Interviewer: The target is Helicobacter ribosome maturation factor RimM: MKQSPLLLVAKVGRLVGVGGALKLHIMSDFPSIFTPHAVFHTKTSLGDLRVHTFNEQRGLITFCGFQSRESAARLVNCELYATLEESRAICTEGEFLWQDIIGTKVFDKQTHNEQECSGQVALLELGEVKDIERIGEIDYLLVATDSKLRAQGLPKQFFVPYIAHFVSSLSPQGIFTHNALSLLEQS

The starting design is a 69-residue minibinder: SELEIKRKIIMITLRFLIRSLIKEQKRKGLSASPESIWKLVEREFGKKVIRSFKKNGVDPYEVLKEFYQ

Computed backbone of the complex, before any changes:
């Protein structure tokens, strides 16, 4: 006997537009689970689908790897499943909306000279979040490096792990980090 | 390969985190022993993430030991 049954949480509807957006018909008691990078089971040869964006106002979803009209056509009428435990875990982690984070600027808090407790915080714009990728059960922000830093010879993109040691706060207004310039320089 | 790229990203993450934790503990006058730093690493990632790193070919504890040789 299975201990954690898969529950129907949504049905994918029709295509809308040319970017692979699909109407989503939500059936879950946890309707906020359709966040960027959340993974749902299809019970088909398609396997698992990872959310790319979800526009709640319009009820439109896109999936990683299915961001053209042609590729997304295979997902029409697809049923999405999750266990109750998976749905609850997504809700606990999903107090912010991943779709609001893509395109958000990243600002690194600079440590003042020899005294780390001075209280003055200088911010350095590192770039803009291009995507979010899960590696080894950790979400990473893929950051497109700011043009001024690229002009200095730094890499055009780099990863910032979404863990408390590196990310102080994360909102649609800005992502504030610690020591992320060092990550960029090592990239 | 894709696996090698992921392994490199995990290694960079671990080395940078561990170096930073050691520096912070020493600045605060707190223990920077392998045992103390390991507890901080476990707190930061949790056991599930640590197992996933091992599955990707990176044992975080072995990376930690490099700093004490």
């Amino acid at each position: 006997m299975k201990q954690s049954p898969l529950l129907l949480v949504a049905k994918v509807g029709r295509l809308v537009g040319v970017g692979g957006a699909l109407k989503l018909h939500i059936m879950s008691d946890f309707p906020s689970i359709f966040t960027p990078h959340a993974v749902f089971h299809t019970k088909t040869s398609l396997g698992d689908l990872r959310v790319h964006t979800f526009n709640e106002q319009r009820g439109l979803i896109t999936f990683c790897g299915f961001q053209s009209r042609e590729s997304a056509a295979r997902l029409v009428n697809c049923e999405l499943y999750a266990t109750l435990e998976e749905s609850r875990a997504i809700c606990t982690e999903g107090e912010f909306l991943w779709q609001d984070i893509i395109g958000t600027k990243v600002f690194d808090k600079q440590t003042h000279n020899e005294q780390e407790c001075s209280g003055q915080v200088a911010l350095l714009e590192l770039g803009e979040v291009k995507d979010i990728e899960r590696i080894g059960e950790i979400d990473y922000l893929l950051v497109a490096t700011d043009s001024k830093l690229r002009a200095q010879g730094l890499p055009k993109q780099f990863f910032v792990p979404y863990i408390a040691h590196f990310v102080s706060s994360l909102s649609p207004q800005g992502i504030f980090t610690h020591n992320a310039l060092s990550l960029l320089e090592q990239s | 390969s894709e696996l090698e790229i992921k392994r490199k990203i995990i290694m960079i993450t671990l080395r940078f985190l561990i170096r930073s934790l050691i520096k912070e503990q020493k600045r605060k006058g707190l223990s920077a022993s392998p045992e103390s730093i390991w507890k901080l690493v476990e707190r930061e990632f949790g056991k599930k993430v640590i197992r996933s790193f091992k599955k990707n070919g990176v044992d975080p504890y072995e990376v930690l030991k490099e700093f004490y040789q």

Where do they meet?

Designer: Binder helix 1 crosses a largely hydrophobic target surface including Ile135, Tyr140, Pro161, Phe166 and Leu183. Helices 2 and 3 reach the target loops around His165 and Gly136. Residues numbered above 69 always belong to the target. All structures and outcomes here are computed, with no experimental confirmation.

Interviewer: The first trial is Phe53Met, in helix 3, where phenylalanine rests against Gly136 and Ile138. Should it bind worse than the start?

Designer: No, it is predicted to bind about the same, so the start remains the current lead. Methionine only grazes Ile138, and the binder shifts, losing some helix 1 contacts while gaining one with Ala164. The aromatic ring seems dispensable.

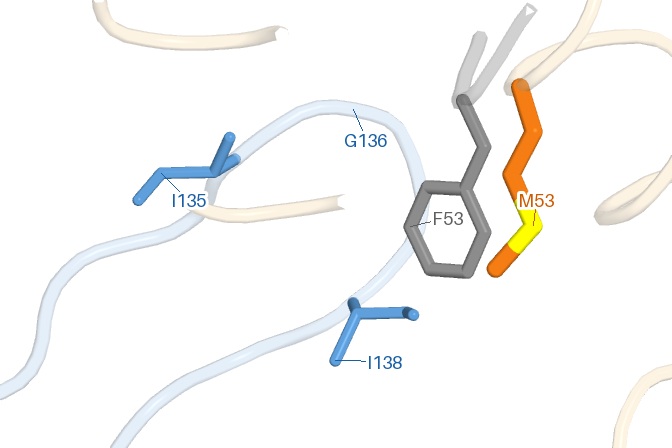
Phe53Met near target Ile135, Gly136 and Ile138, with the old side chain gray, the new one orange and target residues blue. Throughout, dashed lines are the polar contacts of just the one model drawn; the description keeps to bonds found in a majority of the models.

Interviewer: Binder Thr13, in helix 1, hydrogen-bonds to Tyr140 and touches Pro161. What would you expect from Thr13Phe?

Designer: Expect weaker binding, so threonine stays. The variant has no reliable placement on the target, perhaps because the ring needs too much room.

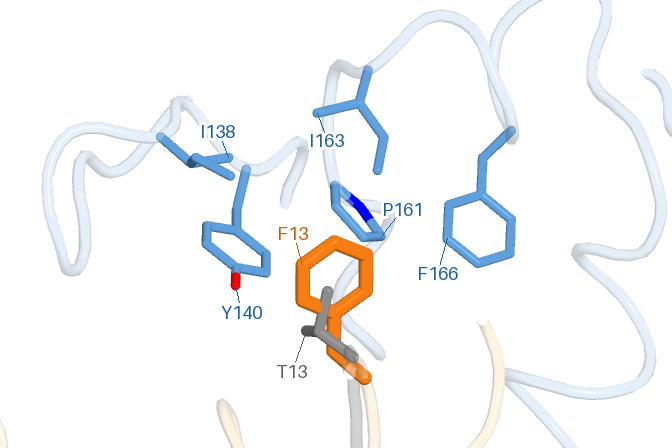
Thr13Phe overlaid on the earlier pose, near target Tyr140, Pro161 and Phe166.

Interviewer: Back at the phenylalanine beside Gly136 and Ile138, does Phe53Arg strengthen the binder's hold?

Designer: Yes, predicted binding strengthens, and this becomes the current lead. Arginine trades those contacts for a hydrogen bond to Tyr140, probably helped by its long reach and polar tip. On the binder, Thr13 gains packing against Tyr140 and Leu17 against Ile163 and Phe166, though Lys48 loses its salt bridge to Glu137.

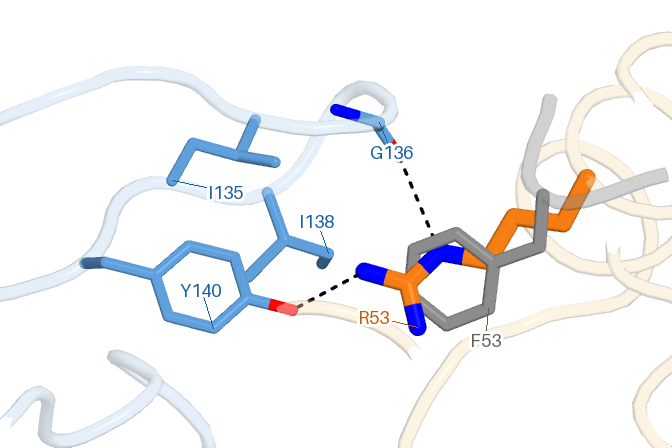
Phe53Arg in the new pose with the old binder overlaid, near target Gly136, Ile138 and Tyr140.

Interviewer: Binder Lys28, in helix 1, has no lasting target contact. Is Lys28Gly expected to keep, gain or lose binding?

Designer: It is expected to lose a great deal, and is dropped. No dependable binding arrangement emerges. Contacts don't explain this, but flexible glycine may destabilize the helix.

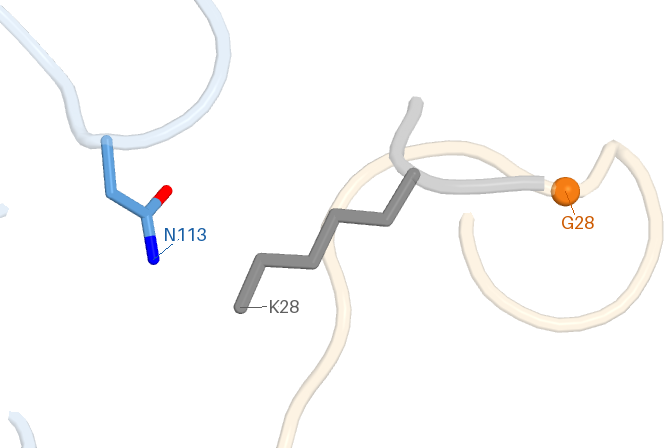
Lys28Gly overlaid on the earlier pose, with target Asn113.

Interviewer: Binder Ile5, also in helix 1, lacks a steady partner too. Estimate whether Ile5Arg improves, impairs or maintains binding.

Designer: It improves predicted binding and joins the current lead. Arginine forms a salt bridge with Glu133, apparently using a negative charge that isoleucine cannot pair with.

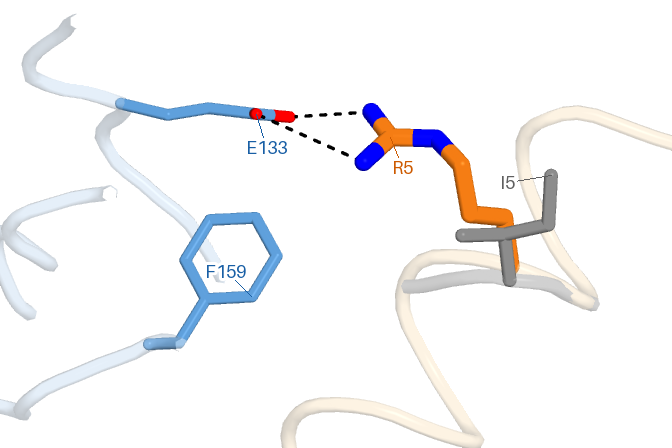
Ile5Arg in the new pose with the old binder overlaid, near target Glu133 and Phe159.

Interviewer: Binder Glu44, in helix 2, lies against His165 and hydrogen-bonds to its backbone. Should Glu44His bind worse than the current lead?

Designer: Yes, it is predicted to be worse, so glutamate stays. Histidine still touches His165, but the hydrogen bond disappears, as does binder Leu17's contact with Phe166. Glutamate's carboxylate is probably the better partner for a backbone NH.

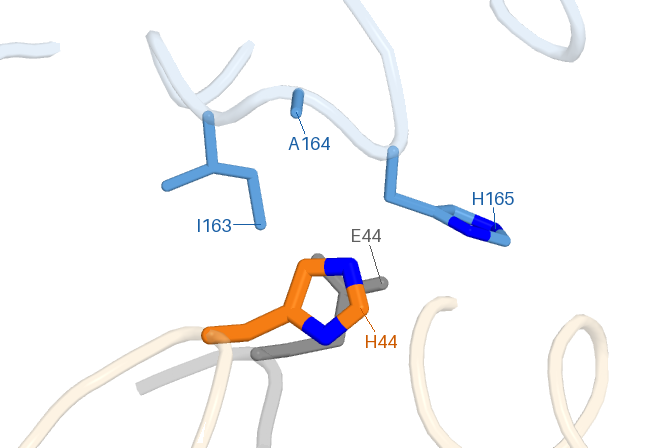
Glu44His beside target Ile163, Ala164 and His165.

Interviewer: Binder Thr13 now nestles against Tyr140 and Pro161. What would you expect from Thr13Phe in this background?

Designer: Expect much weaker binding, and the current lead stands. Again the binder cannot be placed with confidence, consistent with crowding.

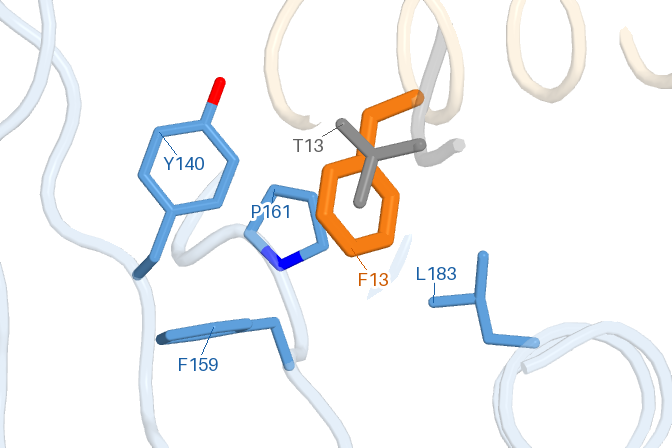
Thr13Phe among target Tyr140, Phe159, Pro161 and Leu183.

Interviewer: Binder Arg51, in helix 3, makes no consistent target contact. Does Arg51Asn strengthen binding?

Designer: No, modelled binding gets far weaker, so arginine stays. Asparagine also finds no steady partner, and the binder shifts. The contacts offer no explanation, although asparagine's poorer fit to helices could matter.

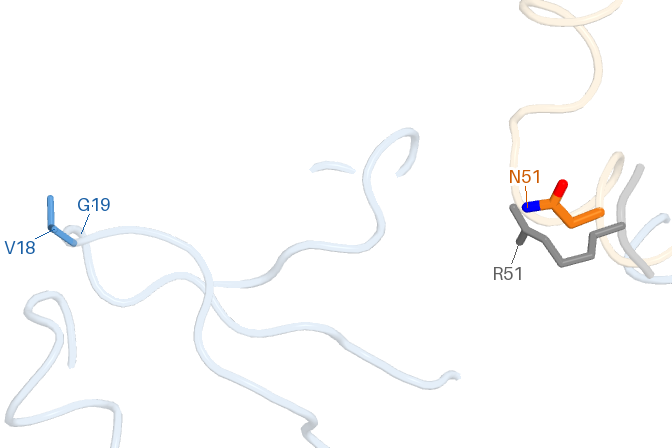
Arg51Asn with target Val18 and Gly19.

Interviewer: Would Thr13Arg, replacing the threonine against Tyr140 and Pro161, keep, gain or lose binding?

Designer: It is predicted to lose heavily and is set aside. As with phenylalanine, no convincing placement emerges. Aromatic and charged replacements both suffer, which suggests that size is the shared problem.

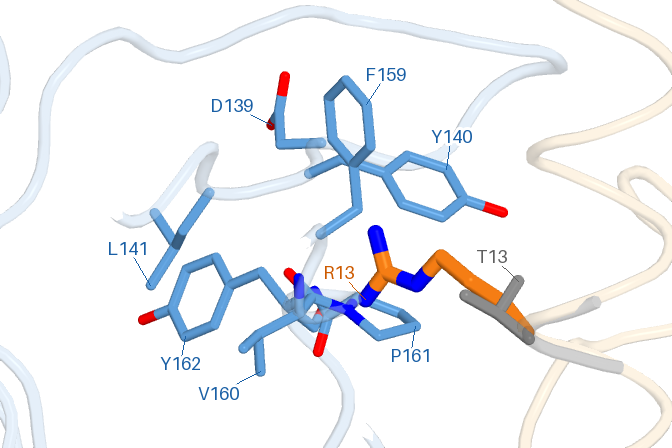
Thr13Arg overlaid on the earlier pose, near target Tyr140, Phe159 and Pro161.

Interviewer: Binder Asn56, in helix 3, has no regular target partner. Estimate whether Asn56Leu improves, impairs or maintains binding.

Designer: It improves computed binding and is carried forward. Leucine just brushes Ile135 and Gly136. On the binder, Lys48 regains its salt bridge to Glu137, Val49 meets Glu137 and Ser52 meets Gly136, while Leu17 loses Phe166. Leucine favors helices and may seat this one better against the loop.

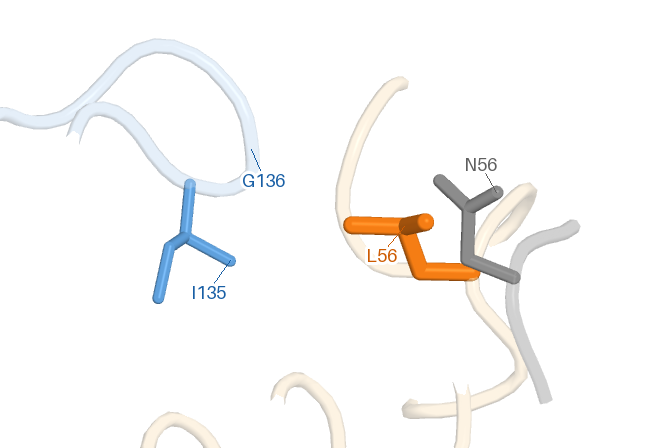
Asn56Leu beside target Ile135 and Gly136.

Interviewer: Glu44Phe replaces the glutamate bonded to the His165 backbone. Should it bind worse than the current lead?

Designer: Yes, far worse in the prediction, so it is dropped. The ring lies against Ala164 and His165 but cannot supply that hydrogen bond. Together with the histidine trial, this suggests that packing is no substitute.

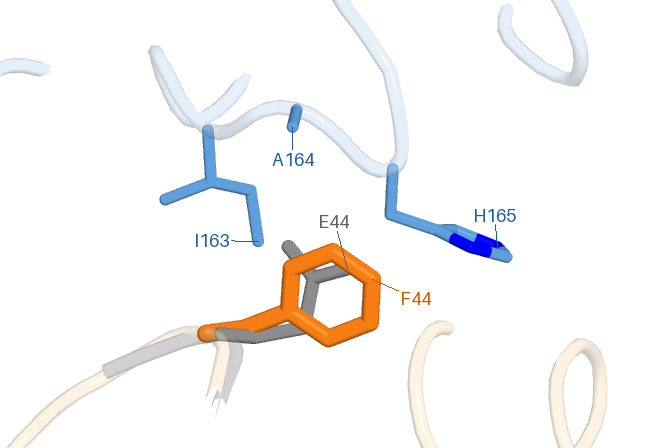
Glu44Phe beside target Ile163, Ala164 and His165.

Interviewer: Binder Leu21, in helix 1, also leans on His165. What would you expect from Leu21Arg?

Designer: Expect much weaker binding, so leucine stays. Arginine hydrogen-bonds to His165, but binder Ser20 and Glu44 stop packing there, and binder Val49 loses Glu137. The new bond seems to cost more in surrounding fit than it brings.

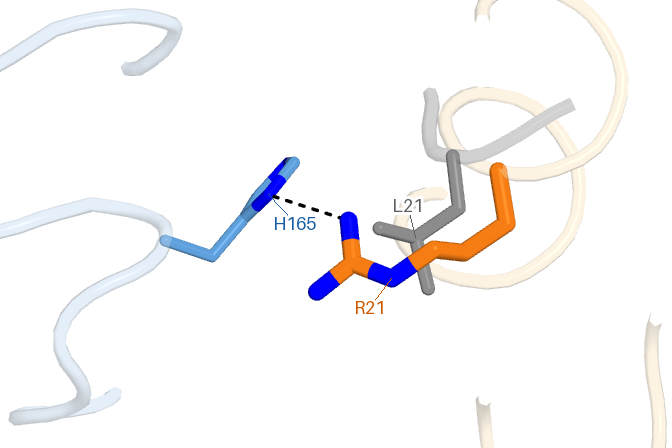
Leu21Arg beside target His165.

Interviewer: Binder Phe16, in helix 1, contacts Phe166, Ser182, Leu183 and Gln186. Does Phe16Val strengthen the hold?

Designer: Yes, predicted binding strengthens, and the current lead takes this replacement. Valine keeps the same partners. On the binder, Ile12 now reaches Gln186, Thr13 reaches Leu183 and Leu17 regains Phe166, though Arg19 loses a hydrogen bond to Gln186. The smaller side chain may let the helix settle closer.

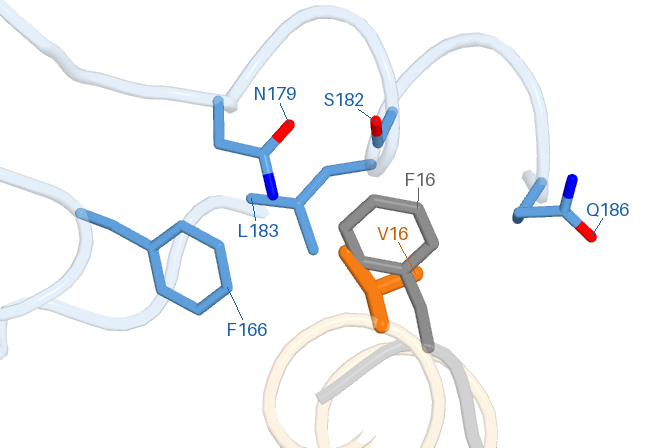
Phe16Val among target Phe166, Ser182, Leu183 and Gln186.

Interviewer: Binder Phe45, in helix 2, touches Ile138. Is Phe45Met expected to keep, gain or lose binding?

Designer: It is expected to keep it, leaving the current lead unchanged. Methionine makes no persistent target contact, so the ring's contact probably contributes little.

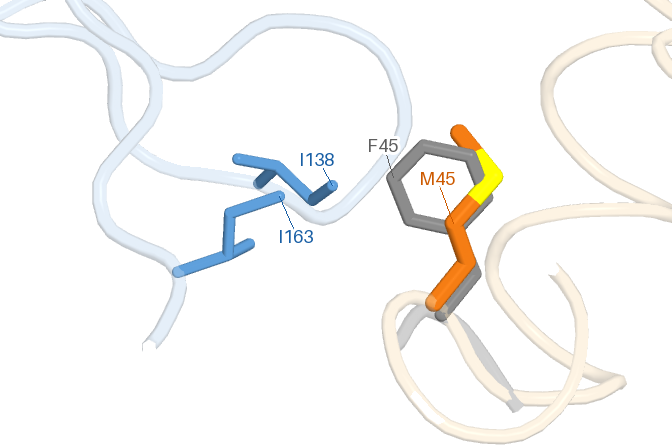
Phe45Met near target Ile138 and Ile163.

Interviewer: Estimate whether Leu21Met, at the leucine against His165, improves, impairs or maintains binding.

Designer: It maintains predicted binding, and leucine stays. Methionine only skims His165, while binder Glu44 gains contact with Ile163 and a hydrogen bond to the Ala164 backbone. Another hydrophobic residue seems easier to accommodate here than arginine.

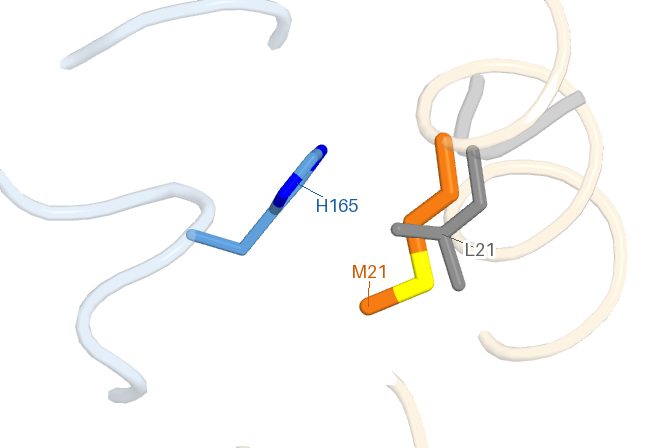
Leu21Met beside target His165.

Interviewer: Which design is best overall?

Designer: The one carrying Ile5Arg, Phe16Val, Phe53Arg and Asn56Leu. It has a confidently modelled interface and is predicted to bind far better than the start: SELERKRKIIMITLRVLIRSLIKEQKRKGLSASPESIWKLVEREFGKKVIRSRKKLGVDPYEVLKEFYQ

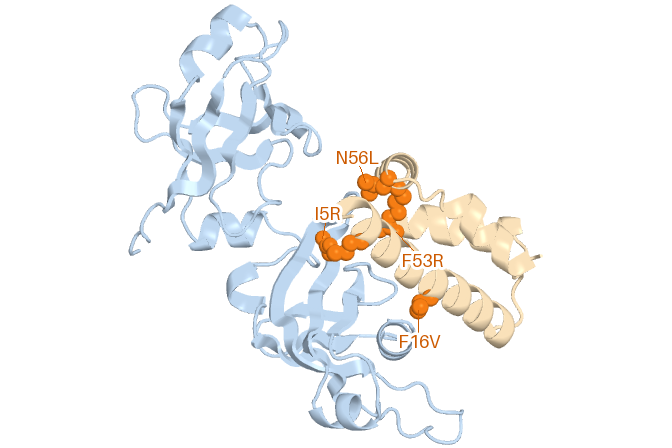
The whole final complex, target pale blue and binder pale orange, with side chains that differ from the start as orange spheres.

Interviewer: What does this target want from a binder?

Designer: The predictions favor a largely hydrophobic helix 1 face, with binder Ile9 and Leu17 flanking compact side chains at 13 and 16, and a nonpolar residue at 21 beside His165. Around it, they favor specific polar partners on the binder: Arg5 for Glu133, Arg53 for Tyr140 and Glu44 for the His165 backbone. Leucine suits position 56, while 45 accepts phenylalanine or methionine.

They disfavor bulk at 13, rings at 44 and arginine at 21. They also disfavor glycine at 28 and asparagine at 51, which suggests preserving helix-friendly residues even where the binder makes no steady contact with the target.